Scientist: The target is a gamma-glutamylcyclotransferase family protein from Hyphomicrobiales: MIAGGEGIVYFAYGSNMDTPRLRFRTSGCEVIGVATLVGHKLCFHKSSKDGSAKCDAFWTGSPTDLVVGVLYSIPVSQKLALDRAEGLSKGYEEATITVMTADAKAVDAVTYLASEGAIDESLKPYQWYKEFVENGAREHDLPEAYIQRYIVDVSAVPDPDESRDKTRRAEIAKAWPF

The starting minibinder is: MKRYNSKKYREAQKKMAKKFKKLFKKAIKFLSSSSSSSSFSDFDFEDFDPFALRKVFKKFMKDDGFDIFISVLKSLQ

Predicted complex (target, then binder):
Amino acid sequence: MIAGGEGIVYFAYGSNMDTPRLRFRTSGCEVIGVATLVGHKLCFHKSSKDGSAKCDAFWTGSPTDLVVGVLYSIPVSQKLALDRAEGLSKGYEEATITVMTADAKAVDAVTYLASEGAIDESLKPYQWYKEFVENGAREHDLPEAYIQRYIVDVSAVPDPDESRDKTRRAEIAKAWPF
Amino acid sequence: MKRYNSKKYREAQKKMAKKFKKLFKKAIKFLSSSSSSSSFSDFDFEDFDPFALRKVFKKFMKDDGFDIFISVLKSLQ
Repeated sequence: MIAGGEGIVYFAYGSNMDTPRLRFRTSGCEVIGVATLVGHKLCFHKSSKDGSAKCDAFWTGSPTDLVVGVLYSIPVSQKLALDRAEGLSKGYEEATITVMTADAKAVDAVTYLASEGAIDESLKPYQWYKEFVENGAREHDLPEAYIQRYIVDVSAVPDPDESRDKTRRAEIAKAWPF
Repeated sequence: MKRYNSKKYREAQKKMAKKFKKLFKKAIKFLSSSSSSSSFSDFDFEDFDPFALRKVFKKFMKDDGFDIFISVLKSLQ
């Protein structure tokens, strides 16, 4: 017996593809699999209060633009924690999108996309943030050509807050025990 | 007005996702039938001539999408 749709289907394309990071911020998430969001392009252009750029899956409307990401099942009880972790109403908006799964099925999911007013093309991601995105992408075996073009090749800068940088890098280095 | 809550966006994106799914399945079928391999899971992308597949998908496969599309296809093997 299922407890019904107790899982929210959530599409992660940024630092939340790092499953240990997502589980630290929400409890009980489970990986469903890799999925593709068509008509969108991965851009590091969403402004953050820490002075850096974060990921956005920017709608271009072009059928040749793709964002590759990870579908998670999130317990319904954890929706508010997910919203907080994603910065809902702090530059991100919740959206329902349709993605293609690895078995070529169309699935509806929740994701978080940058608000127009939060886009700032002059900012760069911090190196620790880009590492979370890359580690998550490699955790789930996202296509290497995608990782290179849309993550590795993106210019990133050191975080000027040395304490934050050390903390985030330590989080990246930890093995996920759960 | 929020861009991603509009009916226009949601219907356009959903329609595009379903067309992409059909295109993806068509590519798998093409690759399975046009090689000496008996199935897509055995398809050898190292010997593949991408021109053959580009003709099928040329309206979607301009300068910078094709290698990623191929990489996504490989991920299904």

All structures and effects on binding here are computed, and none is measured.

What do K2S and R3D do in the binder's opening loop?

Colleague: Predicted binding is about the same, so the starting design remains the parent. Lys2 lies against target Glu93 and Arg3 against target Phe58, whereas neither shorter replacement keeps a lasting contact. Those contacts appear dispensable.

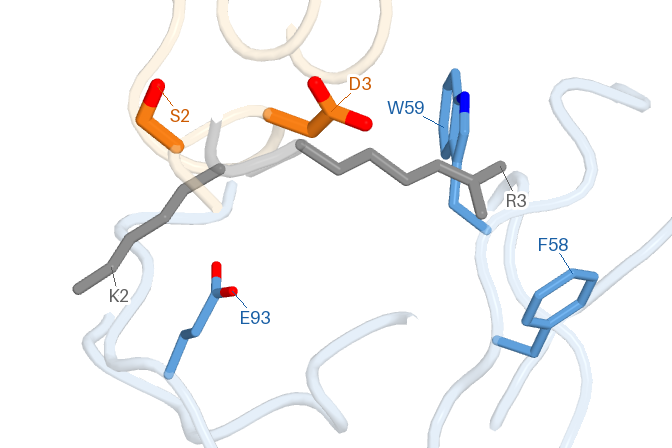
K2S and R3D near target Phe58, Trp59 and Glu93, with old side chains gray, new ones orange and target residues blue. Each close-up shows one of several predicted models, with close polar atoms joined by dashes; a bond that most other predictions lack is treated as absent in the text.

Scientist: What about K25R in helix 1 with F60N in helix 2?

Colleague: The variant comes out level and is set aside. Lys25 only grazes target Ala104, while arginine hydrogen-bonds to its backbone. However, binder Gln13 loses its bond to the target's Val38 backbone, possibly offsetting that. Neither Phe60 nor Asn60 engages the target consistently.

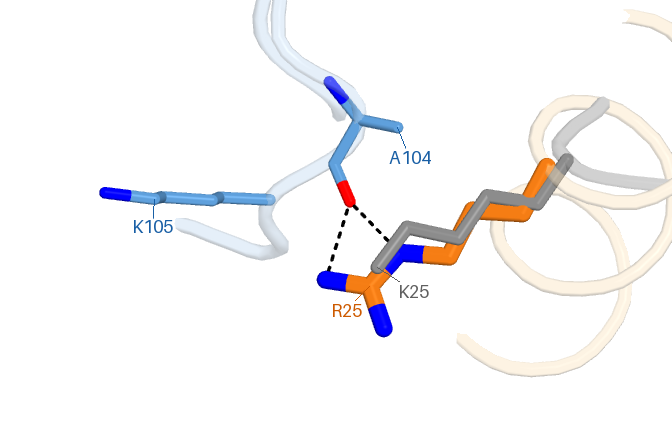
K25R near target Ala104 and Lys105.

Scientist: And G65Q in helix 3?

Colleague: It makes no real difference to predicted binding, and the parent stays. Glycine merely brushes target Thr64 and Arg149, whereas glutamine's amide reaches Thr64 for a hydrogen bond. Among the losses elsewhere is binder Asp67's salt bridge to Arg149.

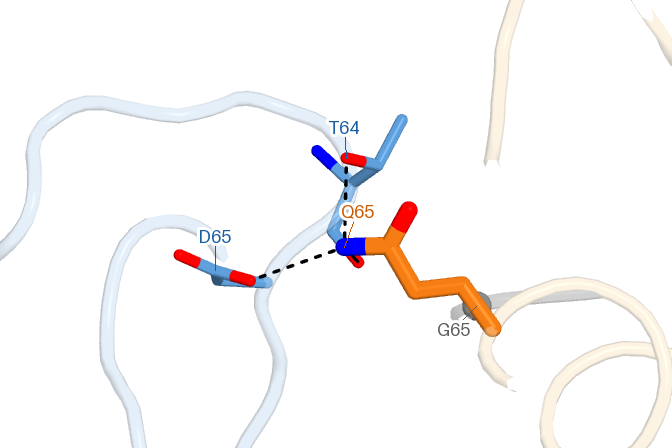
G65Q near target Thr64 and Asp65.

Scientist: How does K2I in the opening loop fare with S71D in helix 3?

Colleague: The pair ties with the parent by the score and isn't kept. Position 2 trades target Glu93 for a hydrophobic contact with target Trp59. Asp71 retains serine's contact with target Pro143 and adds a hydrogen bond to the target's Ala145 backbone, without evident benefit.

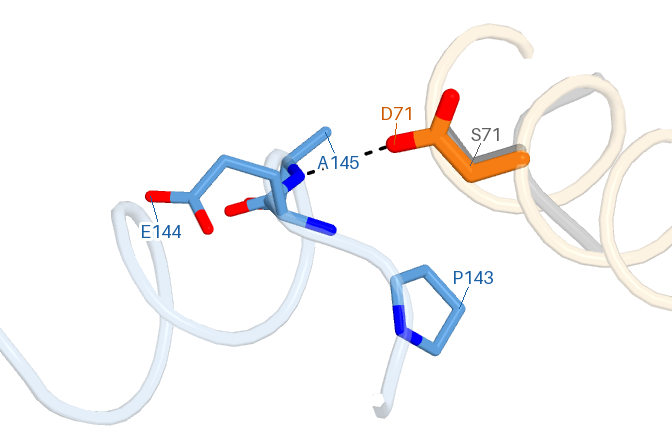
S71D near target Pro143, Glu144 and Ala145.

Scientist: What happens with L76A, near the end of helix 3?

Colleague: It is predicted to strengthen binding, making this variant the parent. Leucine rests against target Ala102, which alanine hardly reaches. Meanwhile binder Phe24 gains contact with target Ala104, and binder Phe60 with target Thr64. Removing bulk may let the helices settle better.

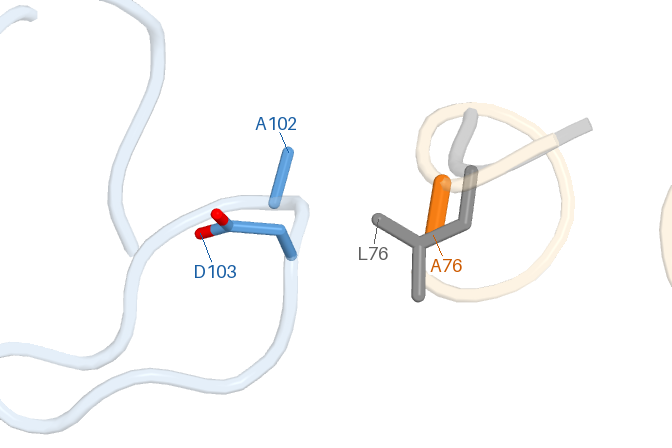
L76A near target Ala102 and Asp103.

Scientist: What about A17F in helix 1?

Colleague: Predicted binding is weaker, so the swap is dropped. Alanine touches only target Thr98, while the ring also covers Val99, Met100 and Ala106. But binder Tyr4, Met16 and Phe20 lose contact with target Ala95, Trp59 and Thr36, respectively. In this setting, accommodating the ring may cost more than it gives.

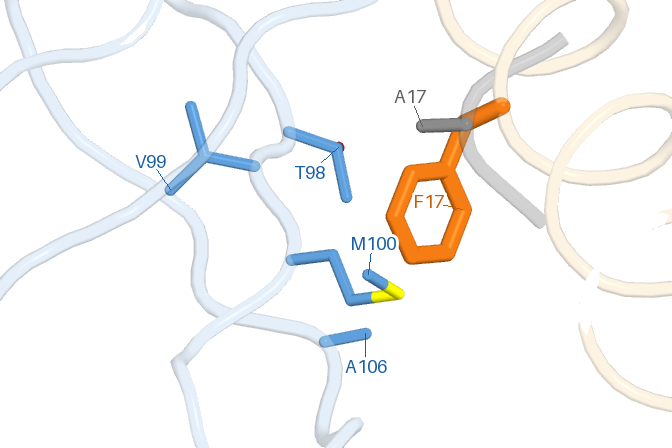
A17F near target Thr98, Val99, Met100 and Ala106.

Scientist: And S71D alone on this parent?

Colleague: The prediction is essentially unchanged, and Ser71 stays. Aspartate again keeps target Pro143 and bonds to the target's Ala145 backbone. Burying part of a charge can cost as much as a hydrogen bond returns, which could explain both results.

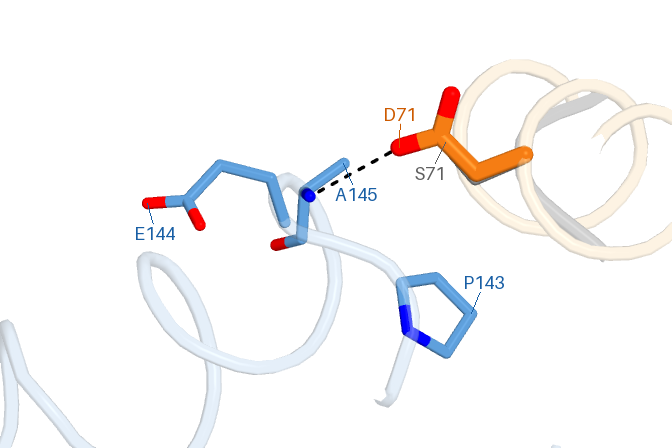
S71D beside target Pro143, Glu144 and Ala145.

Scientist: What if A17F and G65Q come together?

Colleague: That variant is superior by the score and becomes the parent. Phe17 again extends from target Thr98 to Val99, Met100 and Ala106. Gln65 now hydrogen-bonds to target Asp65 and to both the side chain and backbone of target Thr64, while binder Lys21 bonds to the target's Ala104 backbone. Since A17F alone came out behind and G65Q was neutral on the starting design, the swaps seem to cooperate, perhaps with glutamine steadying a pose that suits the ring.

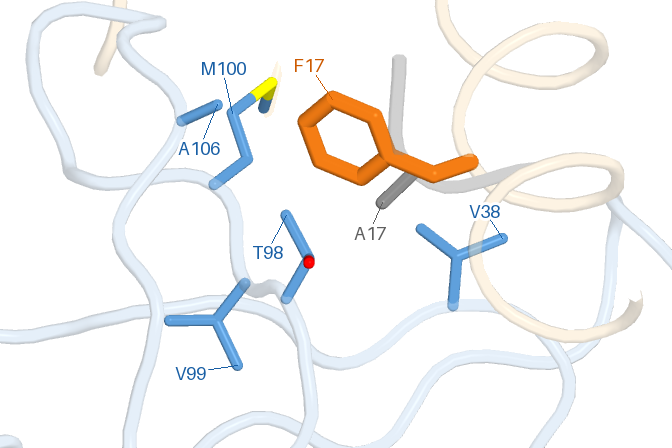
A17F near target Val38, Thr98, Val99, Met100 and Ala106.

Scientist: What do R10A and F20L do in helix 1?

Colleague: They leave predicted binding roughly where it was and aren't carried forward. Alanine gives up Arg10's contacts with target Thr96 and Ile97, its hydrogen bond to Thr98 and its salt bridge to Asp108. Leucine keeps Phe20's contact with target Val38 but loses Leu66 and Met100. New contacts from binder Met16 and Phe17 may compensate.

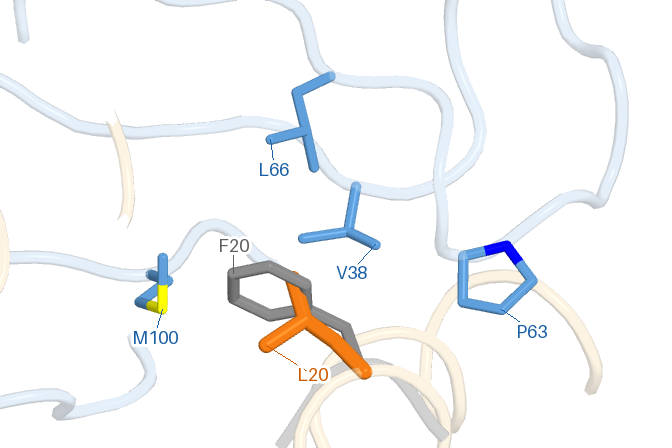
F20L near target Val38, Pro63, Leu66 and Met100.

Scientist: How about F60W in helix 2 with D64S in helix 3?

Colleague: Together they are predicted to impair binding, so the parent stands. Either ring at 60 only skims target Thr64. Asp64's salt bridge to target Arg149 gives way to contact and a hydrogen bond from neutral serine. Lost charge pairing or tryptophan's bulk could be responsible, and this variant can't separate them.

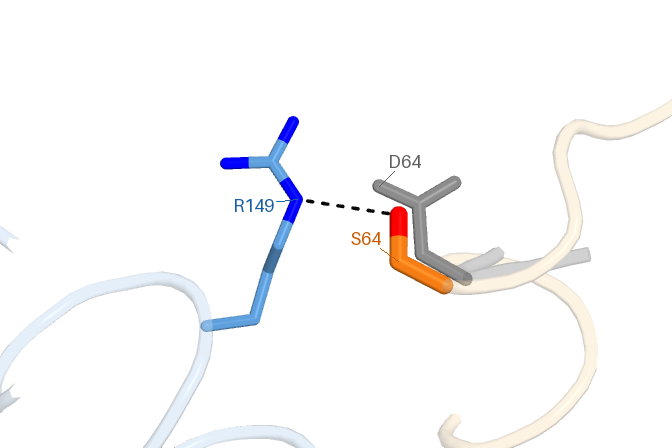
D64S beside target Arg149.

Scientist: And Q13Y with F20Y, both in helix 1?

Colleague: This variant comes out behind in the prediction and is discarded. Gln13's amide bonds to the backbones of target Val38 and Thr98, but tyrosine keeps only the Thr98 bond and loses contact with target Ile97. Tyr20 retains Val38 while losing target Leu66 and Met100. Leucine lost those too without harm, so I suspect position 13 or an ill-suited hydroxyl at 20.

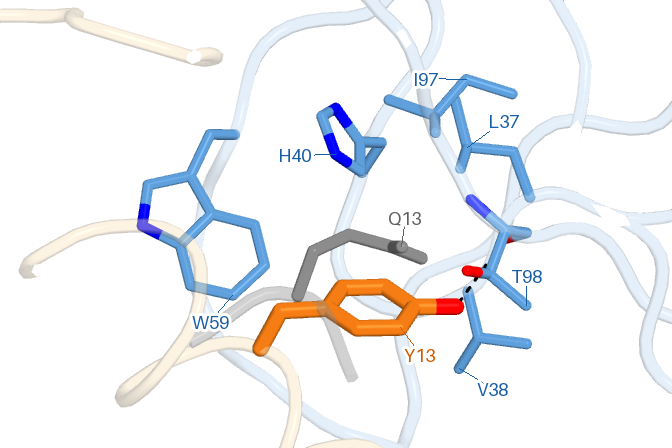
Q13Y near target Val38, Trp59, Ile97 and Thr98.

Scientist: What about Y4H in the opening loop, alongside F20L?

Colleague: Predicted binding holds about steady, and the parent is retained. Tyr4 lies against target Trp59, Ala95 and Leu113, with a backbone hydrogen bond to Glu93, and histidine maintains none of this. Leu20 again keeps only target Val38. The contacts don't readily explain why so much loss is tolerated.

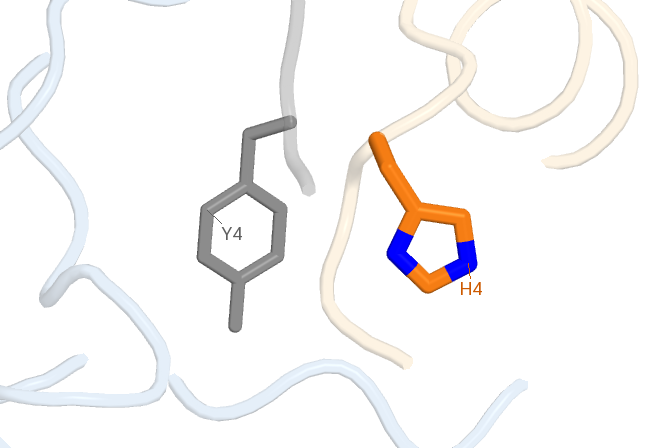
Y4H, with the old binder laid onto the new pose and no target residue close enough to draw.

Scientist: What comes of M16N in helix 1 with M61L in the loop after helix 2?

Colleague: The pair is predicted to weaken binding and isn't adopted. Met16 spans target Trp59, Gly61, Ser62 and Pro63, whereas asparagine touches Pro63 and bonds to the Gly61 backbone. Leu61 preserves methionine's contact with target Thr64. A polar amide may suit the surface beside Trp59 poorly, though leucine could also contribute.

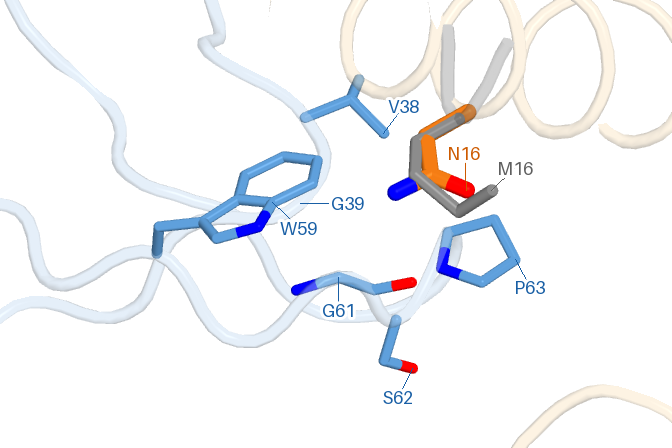
M16N near target Trp59, Gly61, Ser62 and Pro63.

Scientist: And N5K in the opening loop with V72L in helix 3?

Colleague: Predicted binding is stronger, and both swaps join the parent. Position 5 stays peripheral, shifting from target Glu93 to Glu94. Val72 falls just short of target Thr36, Leu66 and Met100, while the longer leucine settles against Met100. Binder Arg3 also gains a salt bridge to target Glu116, and binder Phe24 meets target Ala104. Better hydrophobic filling is plausible, but neither swap is isolated.

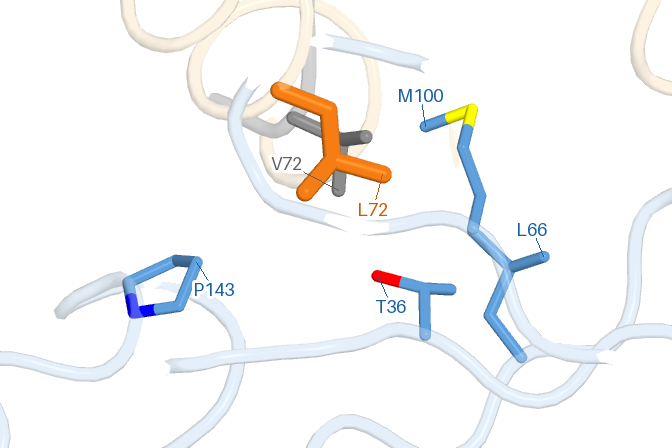
V72L near target Thr36, Leu66, Met100 and Pro143.

Scientist: What does M16A in helix 1 do with D64S?

Colleague: The variant is on a par with the parent by the score, so neither swap is kept. Ala16 only grazes the target's Trp59 to Pro63 stretch that methionine covers, and Ser64 gives up the salt bridge to target Arg149. Thus neither Met16 nor Asp64 looks essential here. The earlier setbacks may owe more to asparagine's polarity or to the accompanying swaps.

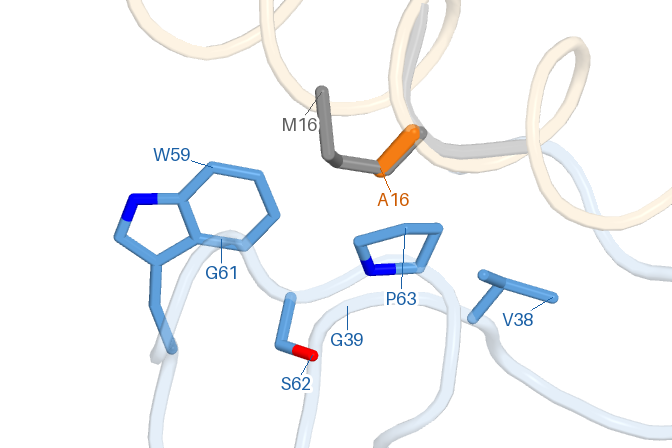
M16A near target Val38, Trp59, Gly61 and Pro63.

Scientist: How do Y9H and K19L fare in helix 1?

Colleague: They bring no appreciable predicted change, and the parent stays. His9 keeps tyrosine's hydrogen bond to target His40 and contact with Trp59, though the smaller ring loses Ile97. Leu19 meets target Pro63 as lysine does. Preserving those interactions may be enough.

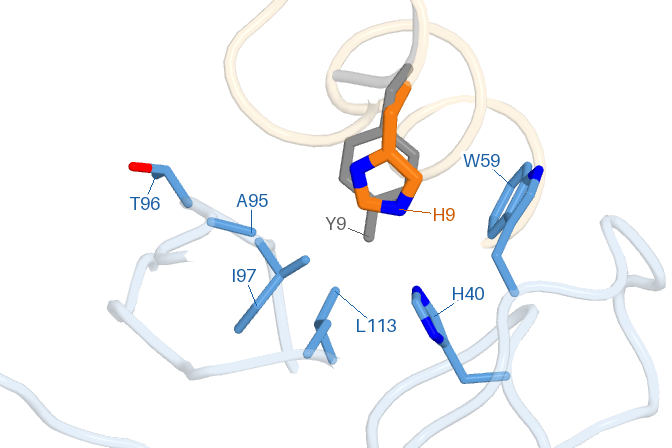
Y9H near target His40, Trp59 and Ile97.

Scientist: Which design is best overall?

Colleague: The one carrying N5K, A17F, G65Q, V72L and L76A. It comes out far ahead of the start in the prediction, with a confidently modelled interface: MKRYKSKKYREAQKKMFKKFKKLFKKAIKFLSSSSSSSSFSDFDFEDFDPFALRKVFKKFMKDDQFDIFISLLKSAQ

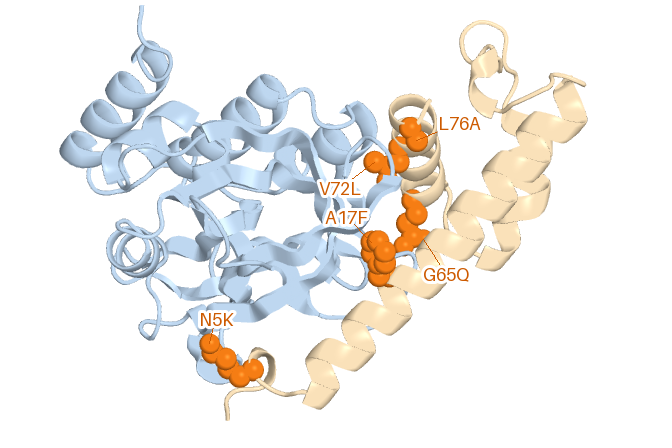
The final complex, with the target pale blue, the binder pale orange and side chains that differ from the start as orange spheres.

Scientist: So what does this target want from a binder?

Colleague: The predictions favor hydrophobic cover around target Met100, supplied by binder Phe17, Phe20, Phe24 and Leu72, with a small residue at 76. Phe17 pays off in company with Gln65, whose amide bonds to target Thr64 and Asp65. Along helix 1, the best design has a hydrogen-bonding ring at 9 for target His40, glutamine at 13 for the target's Val38 and Thr98 backbones, and a nonpolar residue at 16 beside target Trp59. Binder Ile68 stays against target Ala145, Tyr146 and Tyr150, though it is never varied.

The salt bridges from binder Arg3, Arg10 and Asp64 each seem expendable, and an extra hydrogen bond alone offers no predicted gain. The predictions argue against Phe17 without Gln65, and against Q13Y with F20Y, M16N with M61L, and F60W with D64S, although which swap hurts within each pair remains uncertain.